Antibody mutations against a Gracilibacteria nucleoid-associated protein

The target is a nucleoid-associated protein from a Gracilibacteria bacterium: MDLSQAGKLMKLQQDAMKIKKELENTIIEAEVGGLVISVNGEMKVEKVEFETLDLIPGLSQSQKEALEKAILESVNKGVKKSQELASEKMQGVMGQMGLNIPGMS

The starting antibody Fv, numbered sequentially along each chain: VH: QVQLVQSGGEVKKPGASVKVSCKASGYTKVPVIFSWVRQAPGQGLEWMGWIDRVISATKYAQKVQGRVSMTIDTHTSTANMELRSLRSDDTAVYYCAKLTDVVSENGYHYMIRVWGQGTTVTVSS VL: DVVMTQSPLSLPVTLGQPASISCRSSQSLVDSDGTNLLSWFQQRPGQSPRRLIYKASNRVSGVPDRFSGSGSGTDFTLKISRVEAEDVGVYYCMQYLQTSLTFGGGTKVEIK

In silico complex, binder last:
């Protein structure tokens, strides 16, 4: 990689980081069957909310909150592992092409 | 818990414009789907329109079509509604509301879950 | 646009007695999954609206169980089993089957 290509990749990395920050700052809510999930633009679940106890009969308010937390954490751990796998595959392709972008994770 | 905080009340003359701001504040992220609803003194709720940045679309109620603009600025975490060519019958409390996408095979259904505190706009000569 | 019609416009109620508010839509509010896309809001004097009921009959968490919603298709009812002083205000139905959101005209609940 020559110096001109290195400069273009550095600018691309800076632009990607700006977009990443913008996406982290957004929130989208979706509702199905009384379950509301809030997701940011970086595919991280920020909140899980059962809108009524009728969907989870027999649970106390504290048990509802614990379930919401468990769902949130389980989904985010699964999504993070999926992203790590995708990043590993992408780094393999970039290595075969002689590209290795610093700070791309 | 998203909280919506709106700009302060305004008094305007007929023919002027007003811009009402709505900020998602506290520790919450910036919503990208907003609606505006107004309420004239002693009257009911009147939907004005929505903006959805996910699909890059707006929709406005017929009564205000051509006079209203809605935007969301993710850098300032602010939704804005501008109403131009004000008339005395635009005197109302203006509410912003965050919309939730109700998932459906038949397209988009927008549910209101959270309202702002309201902004009083008075249009008088 | 879907026209939403509420009755009565004014509902004076004795403390502890039931109240019933009607909402009618100009067309069916049933979605493809069989749910009715209608919400009920309460607006206390000097406050912004607050959601009570979603999808016609589901009470939002934290809303007192004296509030209930019923109905389907074009005819919907909000009931308060025992009116309390804090229930004074205006109640609105809203359809969200269409993206042009429309509200009923409101029902003012007062203690007589």
């Amino acid at each position: 990689m020559d110096l001109s290509q290195a400069g273009k990749l550095m600018k691309l990395q800076q632009d990607a980081m700006k977009i990443k920050k913008e996406l982290e700052n957004t929130i989208i809510e979706a509702e199905v069957g009384g379950l509301v999930i809030s997701v940011n633009g970086e595919m991280k679940v920020e909140k899980v909310e059962f809108e009524t106890l009728d969907l989870i009969p027999g649970l106390s308010q504290s048990q509802k909150e614990a379930l919401e937390k468990a769902i949130l954490e389980s989904v985010n751990k699964g999504v993070k592992k999926s992203q790590e796998l995708a990043s590993e595959k992408m780094q393999g392709v970039m290595g075969q092409m002689g590209l290795n972008i610093p700070g791309m994770s | 818990q998203v909280q919506l905080v709106q700009s302060g009340g305004e008094v305007k003359k007929p023919g002027a414009s007003v811009k009402v701001s709505c900020k998602a504040s506290g520790y919450t992220k910036v919503p990208v789907i907003f609606s505006w609803v107004r309420q004239a003194p002693g009257q009911g709720l009147e939907w004005m329109g929505w903006i959805d940045r996910v699909i890059s679309a707006t929709k406005y109620a017929q009564k205000v079509q051509g006079r209203v603009s809605m935007t969301i600025d993710t850098h300032t975490s602010t939704a804005n509604m501008e109403l131009r060519s004000l008339r005395s019958d635009d005197t109302a409390v203006y509410y912003c509301a965050k919309l939730t996408d109700v998932v459906s095979e038949n397209g988009y259904h927008y549910m209101i879950r959270v309202w702002g505190q309201g902004t009083t706009v008075t249009v008088s000569s | 646009d879907v026209v939403m019609t509420q009755s009565p416009l004014s509902l004076p109620v004795t403390l502890g007695q039931p109240a019933s508010i009607s909402c009618r839509s100009s067309q069916s509010l049933v979605d493809s999954d069989g749910t009715n896309l209608l919400s009920w809001f309460q607006q206390r004097p000097g406050q912004s609206p607050r959601r009570l009921i979603y999808k016609a009959s589901n009470r939002v968490s934290g809303v007192p169980d004296r509030f209930s919603g019923s109905g389907s298709g074009t005819d919907f009812t909000l009931k308060i089993s025992r009116v309390e002083a804090e229930d004074v205000g205006v109640y609105y139905c809203m359809q969200y089957l269409q993206t042009s959101l429309t509200f009923g005209g409101g029902t003012k609940v007062e203690i007589k």

All structures and changes in binding here are predictions, not measurements.

Mutant 1. The heavy Val30Asn + light Arg59Tyr variant is predicted to keep its affinity. Heavy position 30, in CDR-H1, hydrogen-bonds backbone to backbone with target Asn25 and Ile27, which Asn does as readily as Val. In CDR-L2, light Tyr59 gives up arginine's backbone hydrogen bond to target Thr52, at little apparent cost. The starting antibody remains the working design.

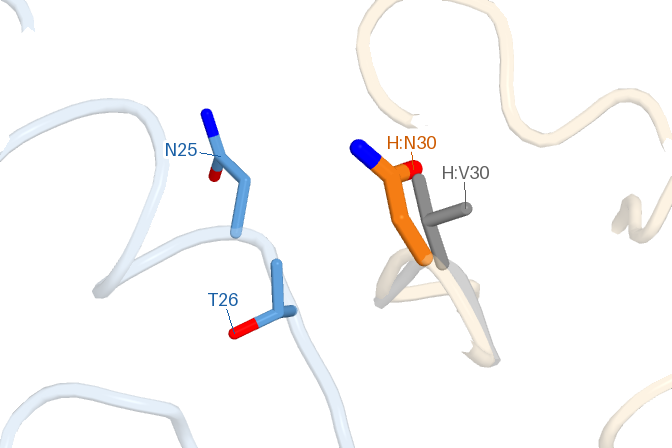
Heavy Val30Asn beside target Asn25 and Thr26, with the old side chain gray, the new one orange and target residues blue. The close-ups each come from a single predicted structure, whose polar contacts are dashed; only those that persist from model to model count as bonds in the text.

Mutant 2. The heavy Lys29Ile + heavy Arg53Tyr + heavy Arg113Leu + light Arg59Ser variant is expected to bind far less avidly than the working design. It has no reliable pose, so its contacts cannot be read. Four positive charges vanish opposite an acidic surface. The chief suspect is heavy Arg113 in CDR-H3, which formed salt bridges with target Glu29, Glu49 and Glu51.

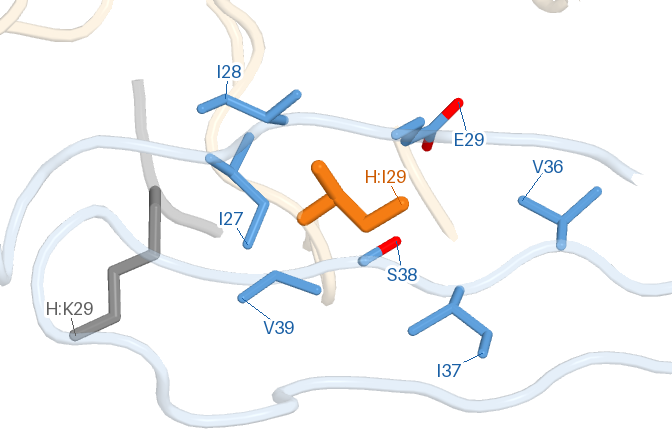
Heavy Lys29Ile, laid onto the earlier design's pose, near target Ile27, Ile28 and Glu29.

Mutant 3. When it comes to heavy Asp101Tyr, predicted binding gets better. This CDR-H3 position keeps its backbone hydrogen bonds to target Glu29 and Glu31, while the new ring rests against target Ile28 and Ala30. Added nonpolar contact and the removal of an acid near glutamates probably both help. This becomes the working design.

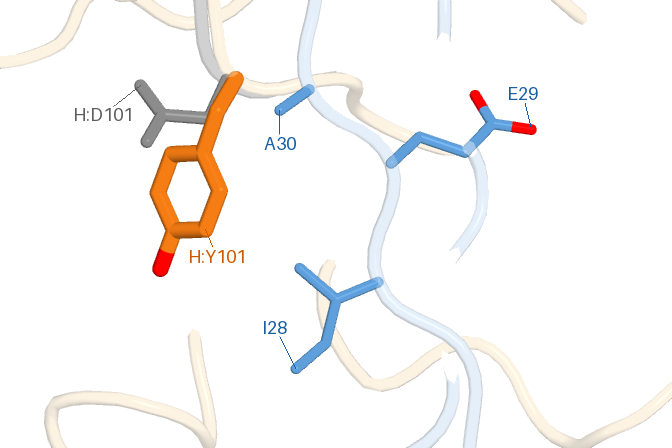
Heavy Asp101Tyr with target Ile28, Glu29 and Ala30.

Mutant 4. For heavy Pro31Phe + light Tyr54Phe, the computed verdict is beneficial. Heavy Pro31 only grazed target Ile27, whereas Phe packs against it, although heavy Val32 loses a backbone bond to that residue. In the framework, light Phe54 keeps tyrosine's contacts with target Gly34, Glu51 and Thr52 without the hydroxyl. Either mutation could supply the gain, and both are carried forward.

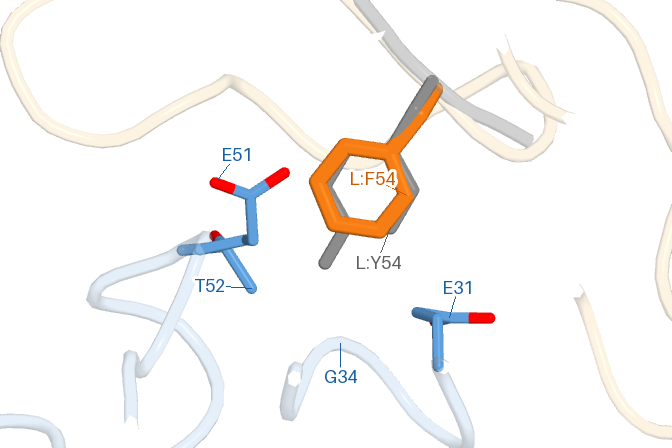
Light Tyr54Phe among target Glu31, Gly34, Glu51 and Thr52.

Mutant 5. For light Phe54Leu + light Ser61Thr, the modelled affinity holds steady. Light Leu54 covers less than the ring did, just brushing target Glu51. In CDR-L2, light Thr61 retains the backbone bond to that glutamate and adds packing, which may compensate. Neither mutation is kept.

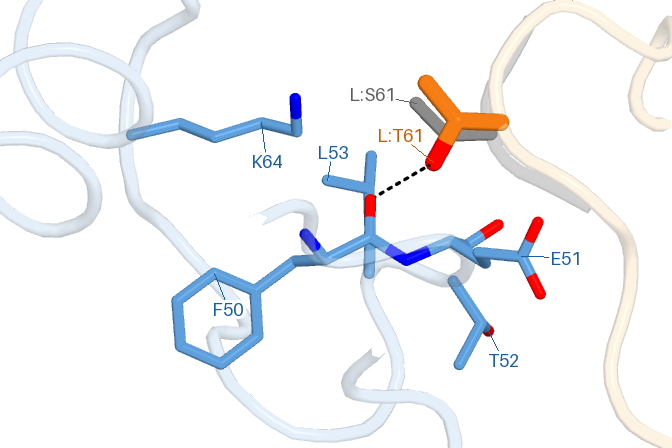
Light Ser61Thr near target Glu51, Thr52 and Leu53.

Mutant 6. The heavy Thr28Asn + heavy Thr100Val + heavy Val102Ala + light Ser61Ala variant gains predicted affinity. Heavy Val100 loses threonine's hydrogen bond to target Glu29 but still lies against Glu29 and Ala30. Light Ala61 keeps its backbone bond and adds contact with target Leu53. Heavy positions 28 and 102 remain marginal to the interface. Nonpolar side chains may suit these spots better than hydroxyls, but no mutation is tested alone. All four enter the working design.

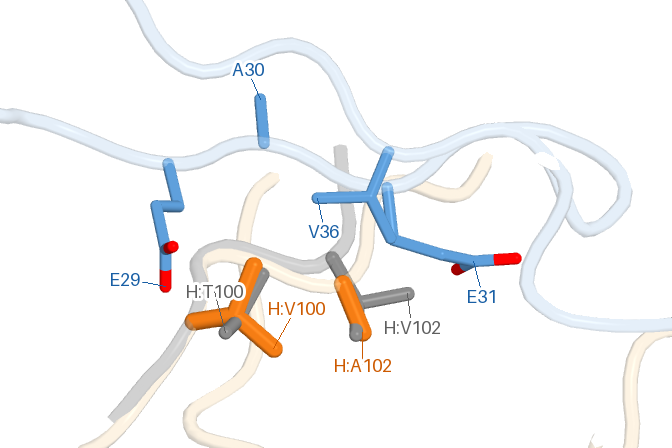
Heavy Thr100Val + heavy Val102Ala beside target Glu29, Ala30, Glu31 and Val36.

Mutant 7. The heavy Lys98Trp + heavy Arg113Pro + light Phe54Lys + light Ala61Leu variant is predicted to bind much less avidly than the working design. Heavy Trp98 touches target Glu29 but cannot replace lysine's salt bridge, and heavy Pro113 loses all of arginine's contacts. Light Lys54 pairs with target Glu31 and Glu51, and light Leu61 packs more widely, yet neither rescues the variant. The CDR-H3 charges seem hard to replace.

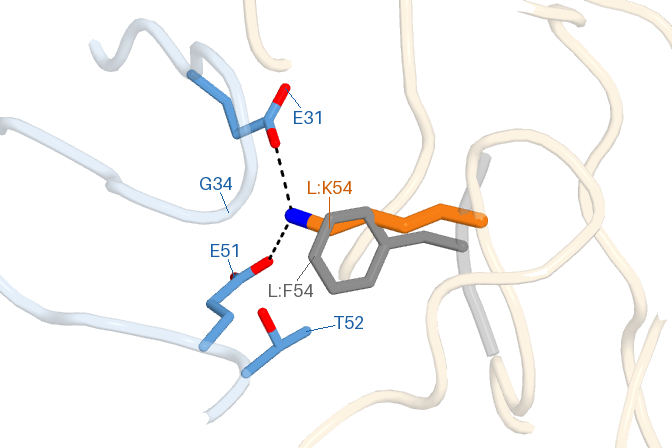
Light Phe54Lys with target Glu31, Gly34, Glu51 and Thr52.

Mutant 8. With heavy Ile33Leu, predicted binding stays where it was. Neither side chain at this CDR-H1 position makes lasting contact with the target, and nearby packing merely shuffles. The working design keeps Ile.

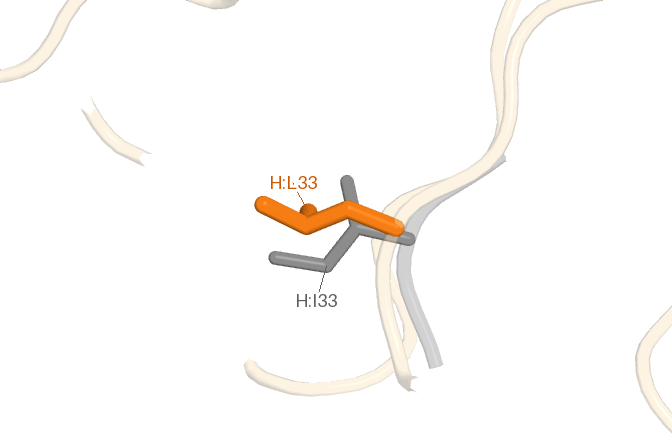
Heavy Ile33Leu, with no target residue close enough to draw.

Mutant 9. The computed verdict on heavy Phe31Pro + heavy Val100Thr + light Phe54Tyr + light Ala61Ser is detrimental. All four restore starting residues. Heavy Pro31 loses the ring's packing on target Ile27 and Glu29, light Tyr54 packs only against target Gly34, and light Ser61 leaves target Leu53. Heavy Thr100 regains its hydrogen bond to target Glu29, but the lost packing appears to matter more.

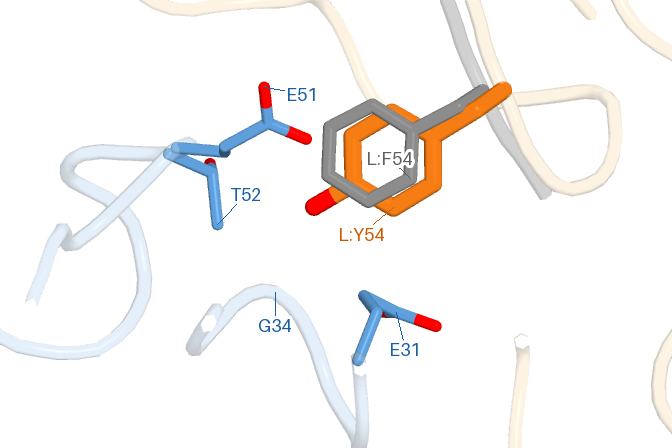
Light Phe54Tyr near target Glu31, Gly34, Glu51 and Thr52.

Mutant 10. For heavy Leu99Arg + light Phe54Leu + light Lys55Thr + light Asn58Asp, the predicted affinity declines steeply. Light Thr55 loses lysine's salt bridge to target Glu31, and light Asp58 puts a negative charge near target Asp54. Light Leu54 packs only against target Thr52, while heavy position 99 remains peripheral. Since light Leu54 was tolerated in mutant 5, the two CDR-L2 charge changes are likelier causes.

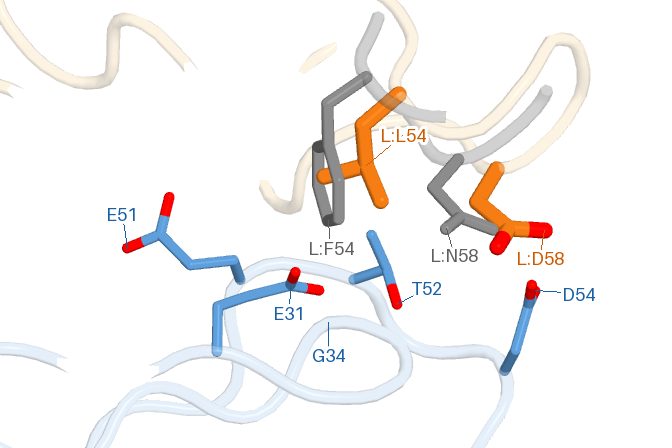
Light Phe54Leu + light Asn58Asp with target Glu31, Glu51, Thr52 and Asp54.

Mutant 11. The heavy Tyr101Glu variant loses affinity in the prediction. Packing against target Ile28 and Ala30 disappears, as does the backbone bond to target Glu29. This single mutation mirrors mutant 3: Tyr outperforms both acids, probably because it covers a nonpolar patch without repelling the neighboring glutamates.

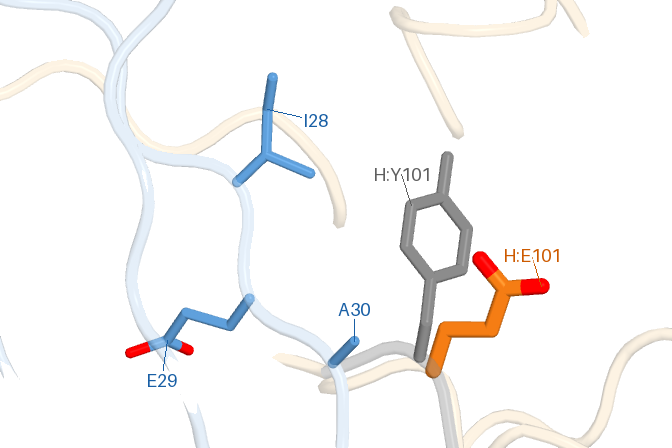
Heavy Tyr101Glu beside target Ile28, Glu29 and Ala30.

Mutant 12. The heavy Lys29Ser + heavy Val100Tyr + light Lys55Ala + light Ala61Leu variant is expected to bind less avidly than the working design. Heavy Lys29 had a salt bridge with target Glu46, and light Lys55 one with target Glu31; both go. Heavy Tyr100 adds a hydrogen bond to target Glu51, and light Leu61 reaches target Lys64. Extra bulk apparently does not repay the lost charge pairs.

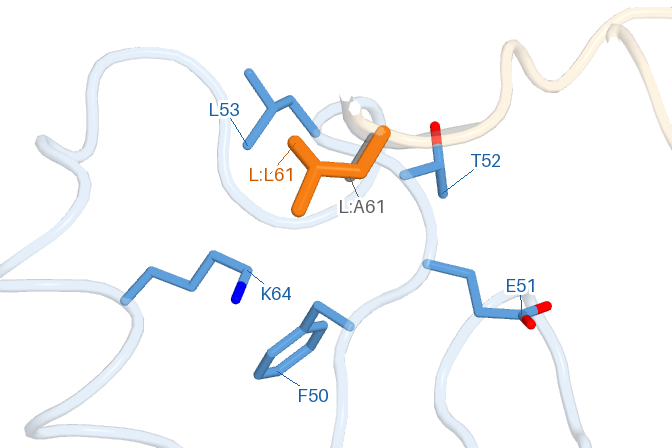
Light Ala61Leu near target Glu51, Leu53 and Lys64.

Mutant 13. As for heavy Lys98Arg + heavy Val100Pro + light Phe54Leu + light Arg59Gln, modelled binding gets worse. Heavy Arg98 preserves the salt bridge to target Glu29, and heavy Pro100 still packs there. Light Leu54 and light Gln59 only skim the target, losing the ring's packing and the bond to target Thr52. Similar losses were tolerated separately, so they may add up, or proline may strain CDR-H3.

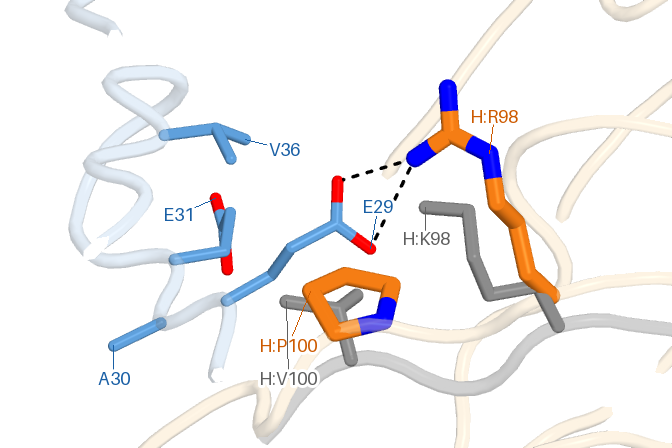
Heavy Val100Pro + heavy Lys98Arg with target Glu29, Ala30, Glu31 and Val36.

Mutant 14. Heavy Val30Pro + light Ala61Ser is computed to be detrimental. Proline has no backbone NH to donate, and heavy position 30 loses its hydrogen bond to target Asn25, which Val and Asn both made. Light Ser61 keeps its backbone bond but loses contact with target Leu53. Either loss could be responsible.

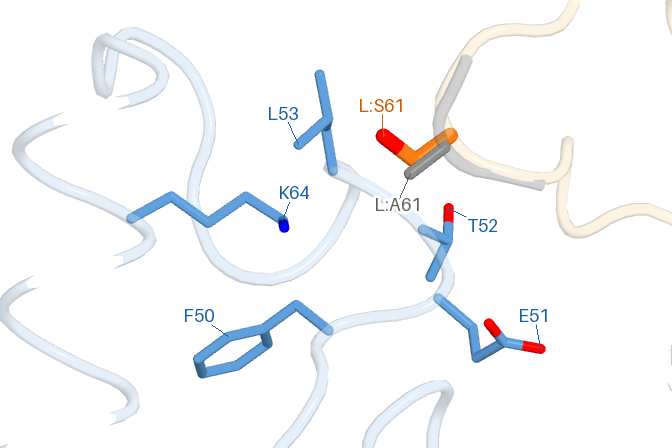
Light Ala61Ser beside target Glu51, Thr52 and Leu53.

Mutant 15. For light Leu101Tyr, the predicted affinity is essentially unchanged. This CDR-L3 position makes no persistent target contact with either residue, so the larger ring seems to have nothing to offer. It is not adopted.

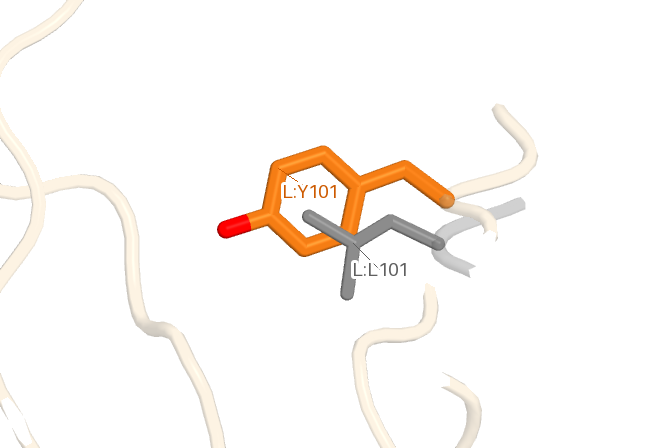
Light Leu101Tyr, with no target residue near enough to show.

Mutant 16. The light Asn58Ser variant is predicted to keep its affinity. Ser still lies against target Thr52 and adds a hydrogen bond to target Asp54, while light Phe54 and light Lys55 lose packing on target Glu31. These changes may cancel, and the working design retains Asn.

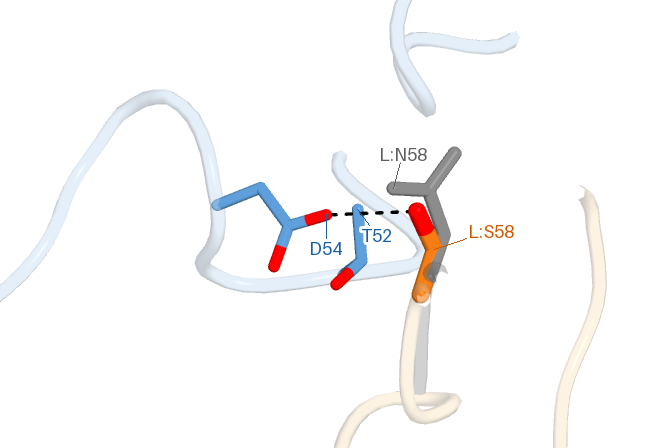
Light Asn58Ser with target Thr52 and Asp54.

Mutant 17. The heavy Ala102Glu + light Arg59Phe variant is predicted to bind less avidly than the working design. Where Ala scarcely reached target Glu31, heavy Glu102 presses a like charge against it. Light Phe59 keeps the backbone bond to target Thr52 but removes a positive charge. Repulsion is the likelier explanation, since mutant 1 tolerated an aromatic residue at light position 59.

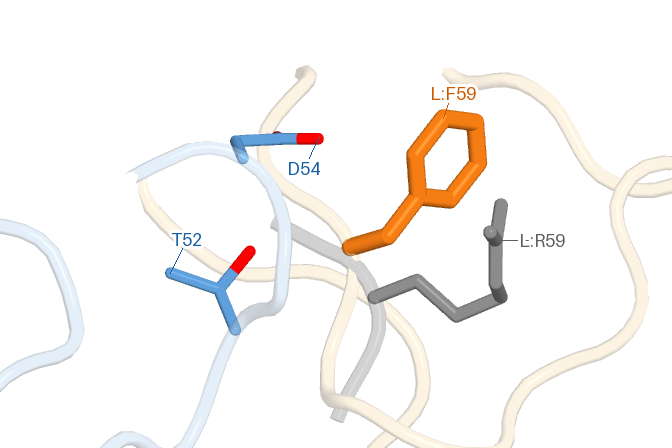
Light Arg59Phe near target Thr52 and Asp54.

The best design overall is mutant 6, predicted to bind far better than the start, with a confidently modelled interface. It carries heavy Thr28Asn + Pro31Phe + Thr100Val + Asp101Tyr + Val102Ala and light Tyr54Phe + Ser61Ala: VH: QVQLVQSGGEVKKPGASVKVSCKASGYNKVFVIFSWVRQAPGQGLEWMGWIDRVISATKYAQKVQGRVSMTIDTHTSTANMELRSLRSDDTAVYYCAKLVYAVSENGYHYMIRVWGQGTTVTVSS VL: DVVMTQSPLSLPVTLGQPASISCRSSQSLVDSDGTNLLSWFQQRPGQSPRRLIFKASNRVAGVPDRFSGSGSGTDFTLKISRVEAEDVGVYYCMQYLQTSLTFGGGTKVEIK

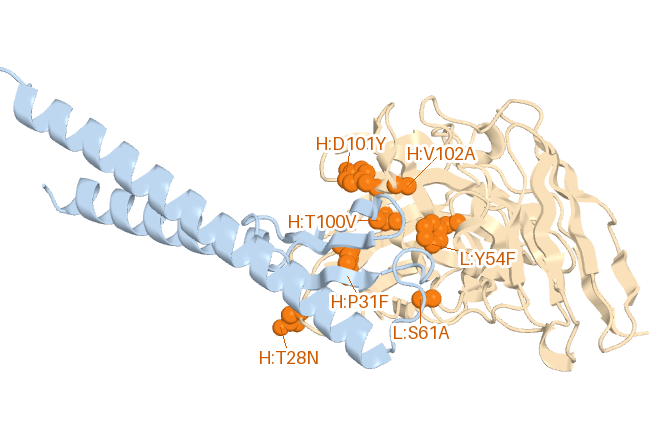
The final complex, with the target pale blue, the binder pale orange and side chains that differ from the start as orange spheres.

Against this target, the predictions favor positive charges facing its glutamates. Heavy Arg113 meets target Glu29, Glu49 and Glu51, supported by heavy Lys98 and Lys29 and light Arg51 and Lys55, although none is tested alone. They also favor preserving the backbone hydrogen bonds from heavy positions 30, 101 and 103 to the target's Asn25 to Glu31 stretch, and from light position 61 to target Glu51.

Between the charges, the predictions favor nonpolar packing. The clearest case is heavy Tyr101 over target Ile28 and Ala30. Phe at heavy 31 and light 54, Val at heavy 100 and Ala at light 61 are supported only in combination. They disfavor an acid at heavy 101, and probably also acids at heavy 102 and light 58, proline at heavy 30, and trading salt bridges for bulk.